# A minibinder against a bacterial nucleotidyltransferase family protein

The target was a bacterial protein of the nucleotidyltransferase family.

Target sequence: MLIALLDAKAEFVLVGGWAVVLYGHVRSTDDMDIFVRASPENSERVYAALEAFGAPLRTHGVHARHFANEGDAYRFGVAPLKVEILTKISGVSFVEALQGSRTFELDGYQVPYIGKAALIANKKSAARYKDLADVEELERLPGD

Starting binder sequence: QKEENQKFNHKQLSDYAKEARAAKTPEEKKAVFEKYKKMLEKSGPLGLTTLNLVEHLYWILLN

This is the structural model for those sequences.
């Protein structure tokens, strides 16, 4: 799926628990949260990647332009993994999420994840208990 | 420590992905996953956190 998104040249970043762990926090996460740019062109790229992966798009009523506008989302999979494709996240635009973004390597591919400042802003805006715990760890005194 | 944790996560994910994609059969891919699971279960809380991500990749890379 991640490689399929990169092969399709979809614009996306990992957010949520994956991003928290990639910044070095020791915690579990049950979800892979993927923030995609909301545009007609990117929606078609995301759709093509999900189709190549074999996601049950048509069964779930998802079409090529499903991700074209902010606010639409798609969730699929079951434990141990739930995947969520998001066109909007709390408090942070896609352009802001890219600021300070980092990558990790999967078999020669560079997979992007949300910038640390943007991740903190997103979690402060969402303000659930788990989000505030993540903010506390992300803002912990350097060390660094 | 968090910088060292980041390096550990990045390396384990990269190494796992490379081995898993080189494996030709579902049985070989499962064997690669089990190898990493066994190693990561012995690596303390950081290992369990990294295993959680490797499990996600295994599910995604199964096809």
């Amino acid at each position: 799926m991640l490689i399929a998104l990169l092969d399709a040249k979809a614009e996306f970043v990992l957010v949520g628990g994956w991003a928290v762990v990639l910044y070095g926090h020791v915690r579990s996460t049950d979800d892979m949260d993927i923030f995609v740019r909301a545009s007609p062109e990117n929606s078609e790229r995301v759709y093509a990647a999900l189709e190549a992966f074999g996601a049950p798009l048509r069964t779930h009523g998802v079409h090529a332009r499903h991700f074209a506008n902010e606010g639409d989302a798609y969730r699929f999979g079951v434990a141990p993994l739930k995947v969520e494709i998001l066109t909007k996240i709390s408090g942070v635009s896609f352009v802001e999420a890219l600021q300070g973004s980092r990558t990790f390597e999967l078999d020669g591919y560079q997979v992007p994840y949300i910038g640390k400042a943007a991740l903190i802003a997103n979690k402060k805006s969402a303000a659930r208990y788990k989000d505030l715990a993540d903010v506390e760890e992300l803002e912990r005194l350097p060390g660094d | 420590q968090k910088e060292e944790n980041q390096k550990f996560n990045h390396k384990q994910l990269s190494d796992y992905a490379k081995e898993a994609r080189a494996a030709k059969t579902p049985e070989e891919k499962k064997a690669v996953f089990e190898k990493y699971k066994k190693m990561l279960e012995k690596s303390g809380p950081l290992g369990l956190t990294t295993l959680n991500l490797v499990e996600h990749l295994y599910w995604i890379l199964l096809n």

All structures described here were predicted, and every binding outcome was inferred from them rather than measured.

## The helices beside target V21 and V26

The first step was P45->I, near the start of binder helix 3, where the proline only grazed target V26. Relative to the parent sequence (the best design so far), the mutation made the predicted interaction far weaker. The variant could not be placed reliably on the target and was dropped. Proline restricts the backbone and often suits the first turn of a helix, so its value may have been structural.

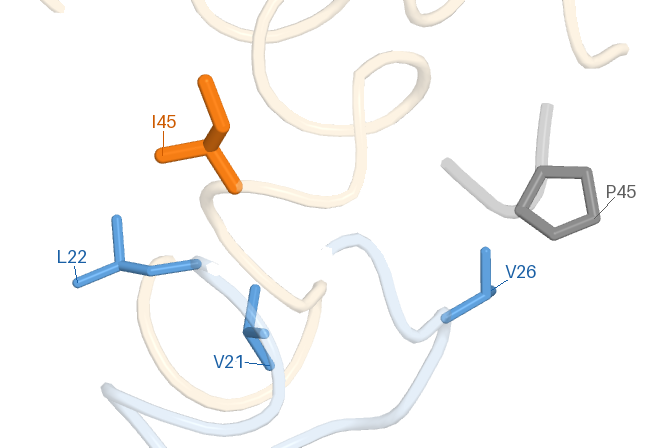
P45->I laid onto the parent's pose, with the old side chain gray, the new one orange and target V21, L22 and V26 blue. These views use one predicted model apiece and draw its polar contacts as dashes; the text goes by what most predictions agree on, which may be fewer bonds.

The next step combined N9->M in helix 1 with I60->W in helix 3. Binder N9 had hydrogen-bonded to the backbone of target V21, and I60 had rested against target M1, M32, F53 and L81. The pair was modelled as an affinity-neutral change and was not kept. The methionine lay against target V21 and G24, while the tryptophan met target F53, G77, L81 and V83 and bonded to the L81 backbone. Hydrogen bonds to target W18 and Y113 were lost, so gains and losses may have cancelled.

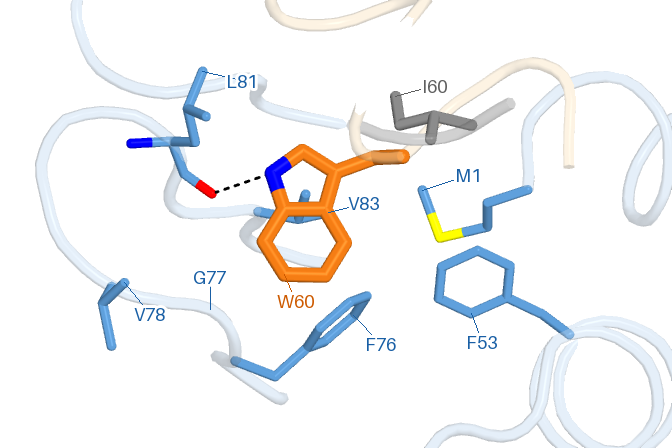
I60->W with target M1, F53, G77, L81 and V83.

P45->V was then paired with N63->L at the binder's C terminus. The original residues had only brushed target V26 and F53, respectively. By prediction, this variant bound far worse than the parent sequence, and it had no dependable placement on the target. Losing the proline again seemed a plausible cause, although a cost from N63->L could not be excluded.

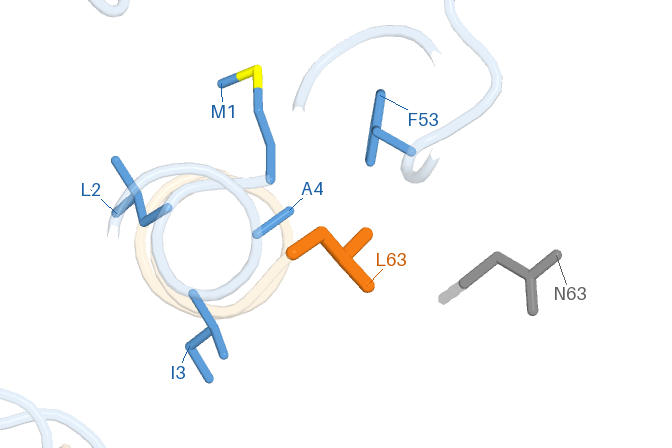
N63->L laid onto the parent's pose, near target M1, I3 and F53.

N9->I, made alone, replaced the binder asparagine that bonded to the backbone of target V21. It made the computed interaction stronger, and the variant became the parent sequence. The isoleucine packed against V21, and binder Q6 gained a hydrogen bond to the backbone of target L22. Nonpolar contact with the valine was probably worth more than the amide's hydrogen bond, which had to compete with water. Methionine had reached the same valine, but I60->W could have masked any benefit.

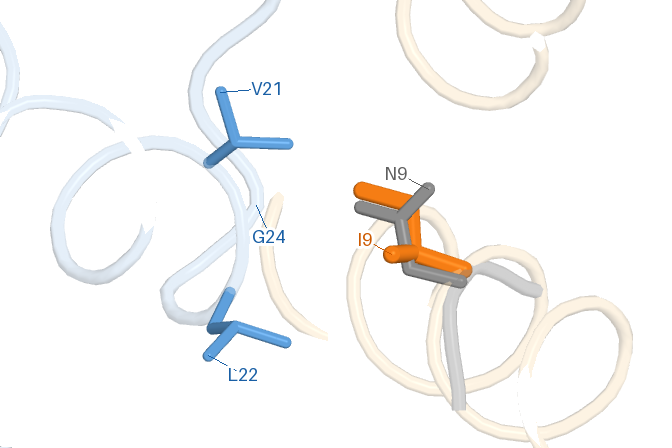
N9->I with target V21, L22 and G24.

## The surface around target W18 and F104, and its margins

A17->F and L53->F placed aromatic rings on helices 1 and 3. Binder A17 had touched target L106, and L53 had lain against target W18 and V21. The predicted result was a large reduction in affinity. Binder F17 reached target I3, L106 and D107, and binder F53 met target W18, L22, M32 and F104. However, the hydrogen bonds from binder N52 to target T29 and from binder H56 to target W18 disappeared. One or both rings may have been too bulky for an already close fit.

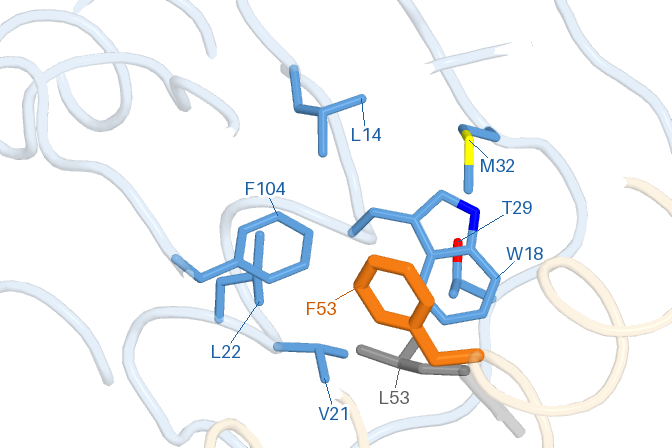
L53->F among target W18, V21, L22, M32 and F104.

The following step joined K2->Y, in the N-terminal loop, to R21->P in helix 1. Binder K2 had bonded to the backbone of target E137, while R21 had touched target I3 and formed a salt bridge with D107. The variant was expected to bind far worse than the parent sequence. The tyrosine contacted target G24 and H25 and bonded to E137, but the proline hardly reached target D107. The lost salt bridge and proline's disruption of a helix were likely causes, though neither mutation was tested alone.

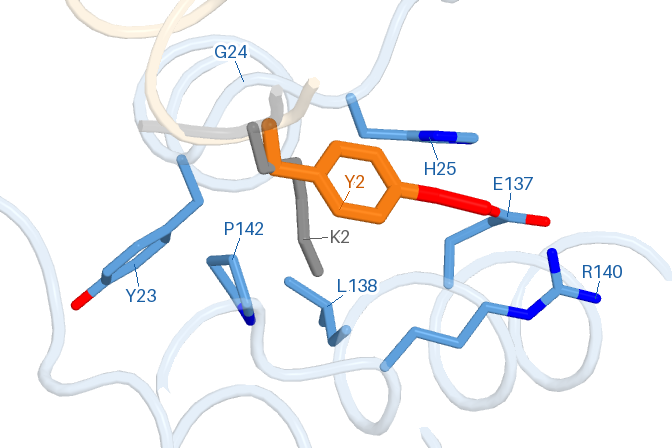
K2->Y with target G24, H25 and E137.

H10->Q altered a helix 1 residue that lay against target F104 and Y113 and bonded to the backbone of target L22. The mutation made the modelled interaction weaker. Glutamine kept the L22 bond and the F104 contact, but met Y113 through a hydrogen bond instead of packing, and binder H56 lost its hold on target T29. The flat histidine ring probably suited these aromatic neighbours better than a flexible amide.

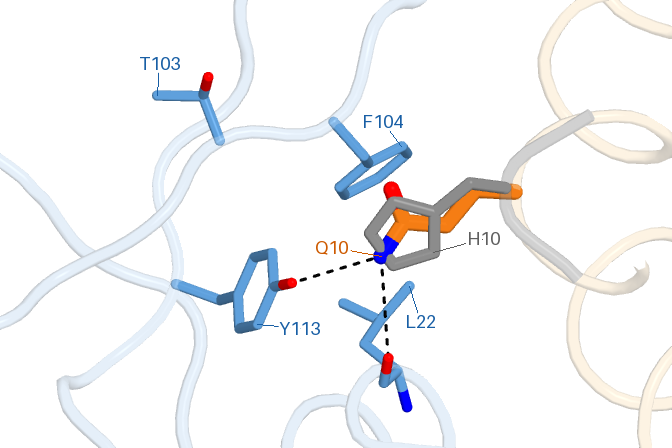
H10->Q with target L22, F104 and Y113.

N5->L and H56->K came next. Binder N5, in helix 1, had bonded to the backbone of target G24. H56, in helix 3, had sat among target W18, T29, D30 and L81, bonding to W18 and the T29 backbone. In the prediction, the pair was a strongly affinity-reducing change. Leucine only skimmed target G24 and V26, and lysine kept the T29 bond but lost the one to W18. Either missing hydrogen bond could have mattered, and placing a positive charge beside target D30 evidently did not compensate.

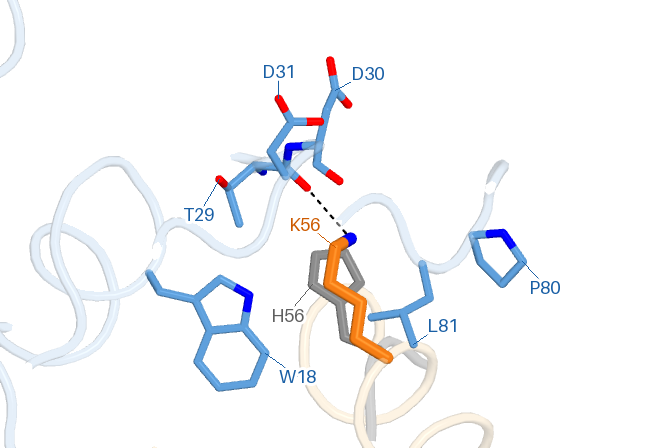
H56->K with target W18, T29, D30 and L81.

## The binder's N terminus and the target's C-terminal tail

K2->M was combined with D15->L. Binder K2 had bonded to the backbone of target E137, whereas D15, in helix 1, had no lasting target contact. The variant was predicted to bind better, and both mutations entered the parent sequence. Methionine lay along target G24, H25, E137 and L141, while binder E3 reached target P142 and binder S14 bonded to target E105. Binder L15 still made no steady contact. The gain could have come from the methionine's packing, from leucine's greater preference for a helix, or from both.

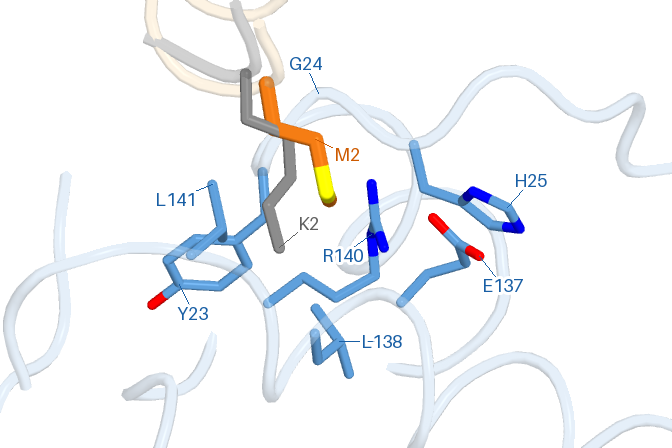
K2->M with target G24, H25, E137 and L141.

E3->N and Q6->T shortened side chains in the loop and early in helix 1. Binder E3 had touched target P142, and Q6 had packed against target Y23, bonding to its backbone and to target R102. Together the mutations made the predicted interaction stronger, and both were carried forward. N3 bonded to the backbones of target Y23 and P142, and T6 to those of target L22, Y23 and G24. Binder M2 gave up much of its packing, which suggested that short polar groups engaging the target's main chain more than repaid the loss.

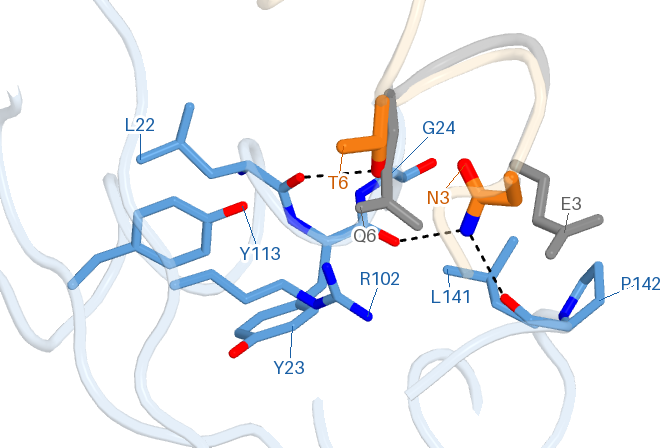
Q6->T and E3->N with target L22, Y23, G24 and P142.

## The edges at target P142 and D107

N3->I and A17->I replaced the binder asparagine bridging target Y23 and P142 and the alanine facing target L106. This was computed to be a strongly affinity-reducing change. Binder I3 found no stable partner, although I17 touched target L106 and D107. The missing backbone bonds probably contributed. Crowding at position 17 was also possible, since both variants that enlarged it fared poorly, but neither isolated that effect.

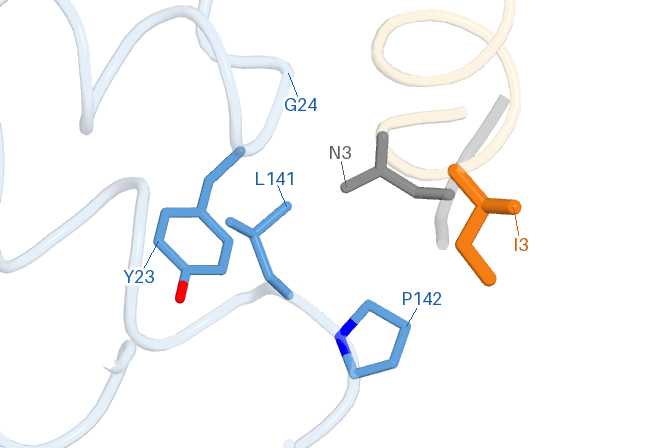
N3->I with target Y23, G24, L141 and P142.

Another step paired R21->H with N52->Y. Binder R21 had supplied the contact with target I3 and the salt bridge to D107, and N52, in helix 3, had touched target S28 and bonded to the T29 backbone. In the model, the variant bound far worse than the parent sequence. Histidine offered D107 a hydrogen bond in place of the salt bridge. Tyrosine stayed against S28, but neither it nor binder H56 bonded to T29. Weakened polar anchoring at either site could have explained the decline.

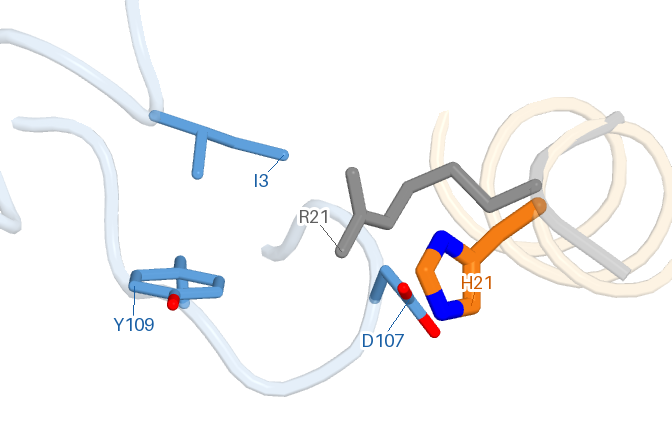
R21->H with target I3, D107 and Y109.

N3->V changed only the binder residue that bonded to the backbones of target Y23 and P142. Relative to the parent sequence, it made the predicted interaction weaker. Like isoleucine, valine made no persistent contact, and the return of binder M2 to target G24 and H25 did not make up the difference. Position 3 appeared to need a side chain able to hydrogen-bond to the target's main chain.

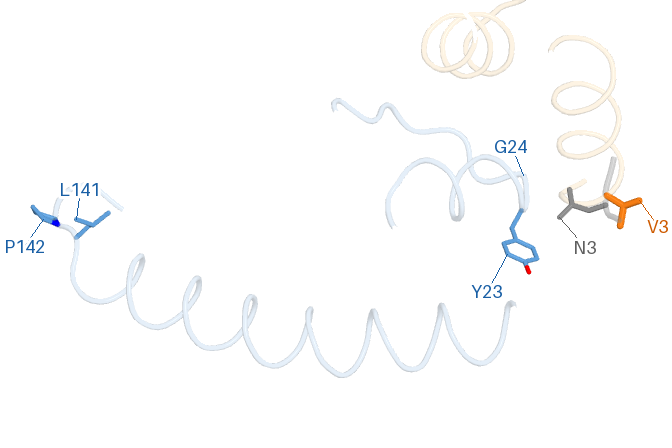
N3->V with target Y23, G24, L141 and P142.

## The rim near target G24, V26 and R102

N5->R and I9->T were made together in helix 1, where N5 had bonded to the backbone of target G24 and I9 had packed against target V21. The pair was an affinity-reducing change in the prediction. Arginine kept the G24 bond and formed a salt bridge with target E137, but also approached the like charge of target R140. Threonine lost the V21 contact and scarcely reached target L22. Repulsion, lost nonpolar packing or both may have outweighed the new salt bridge.

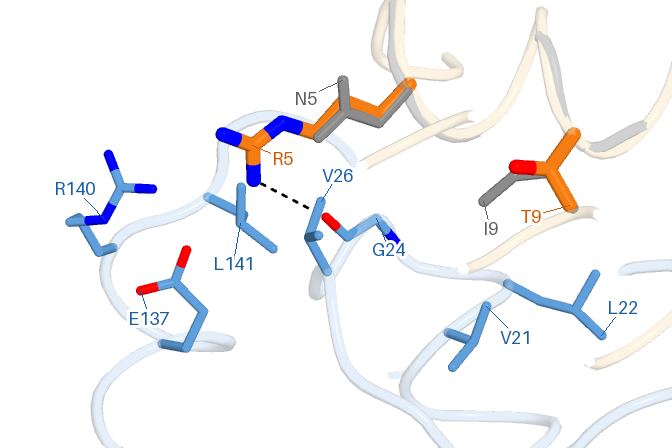
N5->R and I9->T with target V21, G24, E137 and R140.

Q1->R changed the binder's first residue, which had only fleeting contact with target R102, G143 and D144. The variant was expected to bind about as well as the parent sequence and was not adopted. Arginine remained just as loosely associated with those residues, perhaps because the chain end was too mobile to hold a salt bridge with D144.

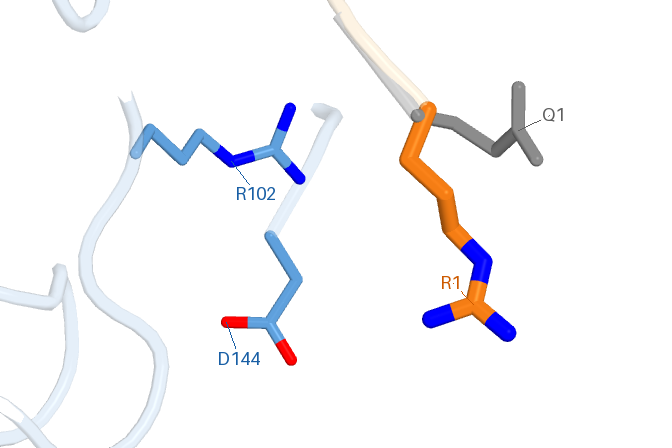
Q1->R with target R102 and D144.

Q1->H replaced the same loosely engaged glutamine. It made the computed interaction neither appreciably stronger nor weaker, so Q1 stayed. A hydrogen bond formed from the histidine's backbone to target R102, but such a bond at a presumably exposed terminus may have offered little advantage over bonding to water.

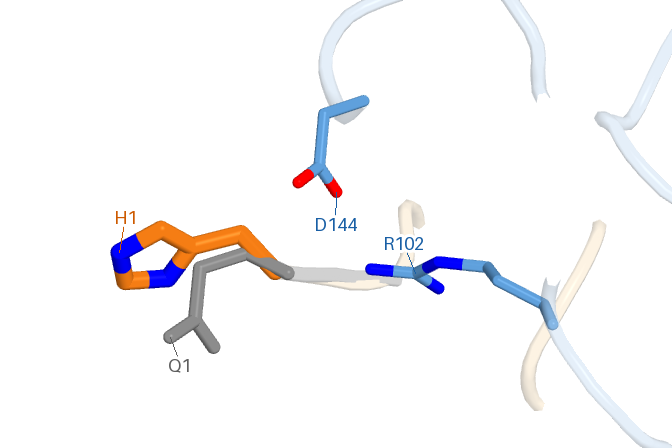
Q1->H with target R102 and D144.

L46->Q altered a leucine near the start of binder helix 3 that, in this parent, lightly touched target V26. It was predicted to reduce affinity and was set aside. Glutamine touched V26 just as lightly, so the contacts did not explain the result.

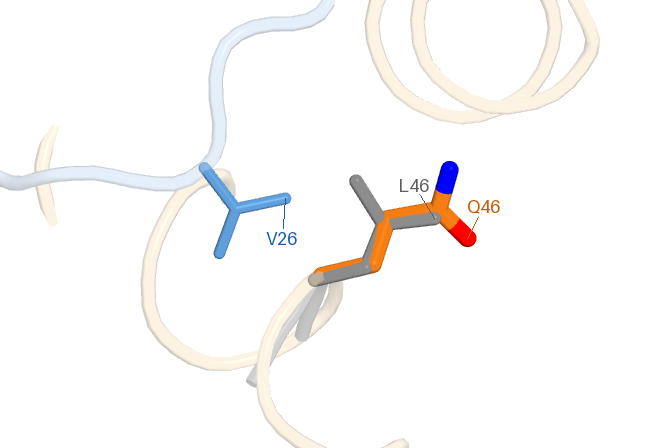
L46->Q with target V26.

## The interface as a whole

The best design carried K2->M, E3->N, Q6->T, N9->I and D15->L. It was predicted to bind far better than the starting sequence, and its interface was modelled with confidence.

Final binder sequence: QMNENTKFIHKQLSLYAKEARAAKTPEEKKAVFEKYKKMLEKSGPLGLTTLNLVEHLYWILLN

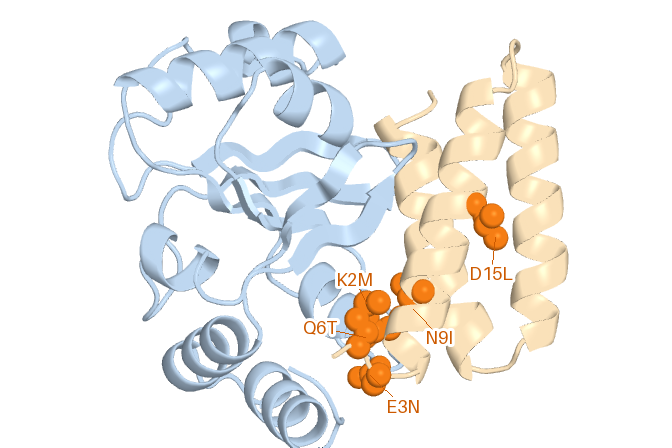
The final complex, with the target pale blue, the binder pale orange and the side chains that differ from the start as orange spheres.

The predictions favored a binder that met the target's backbone with compact polar side chains. Binder N3, N5 and T6 bonded to the main chain of target L22 to G24 and P142, while binder T49, N52 and H56 did so at target R27 and T29. Target side chains were engaged by histidines at binder positions 10 and 56, facing F104 and Y113 and facing W18 respectively, and by an arginine at position 21 paired with D107.

Nonpolar packing complemented these bonds, with isoleucine favored at binder position 9 against target V21. Binder L13, A17, L53, L57, I60 and L61 covered the surface formed by target W18, M32, F53, L81, F104 and L106, although their individual contributions were not isolated. Methionine at binder position 2 and leucine at 15 were favored as a pair, and position 1 was indifferent to the residues tried.

The predictions argued against branched nonpolar residues at binder position 3, glutamine at 10 or 46, and replacing P45 despite its slight contact. On the less certain evidence of paired mutations, they also discouraged extra bulk at 17, 52 or 53, proline within helix 1, threonine at 9, and giving up N5, R21 or H56.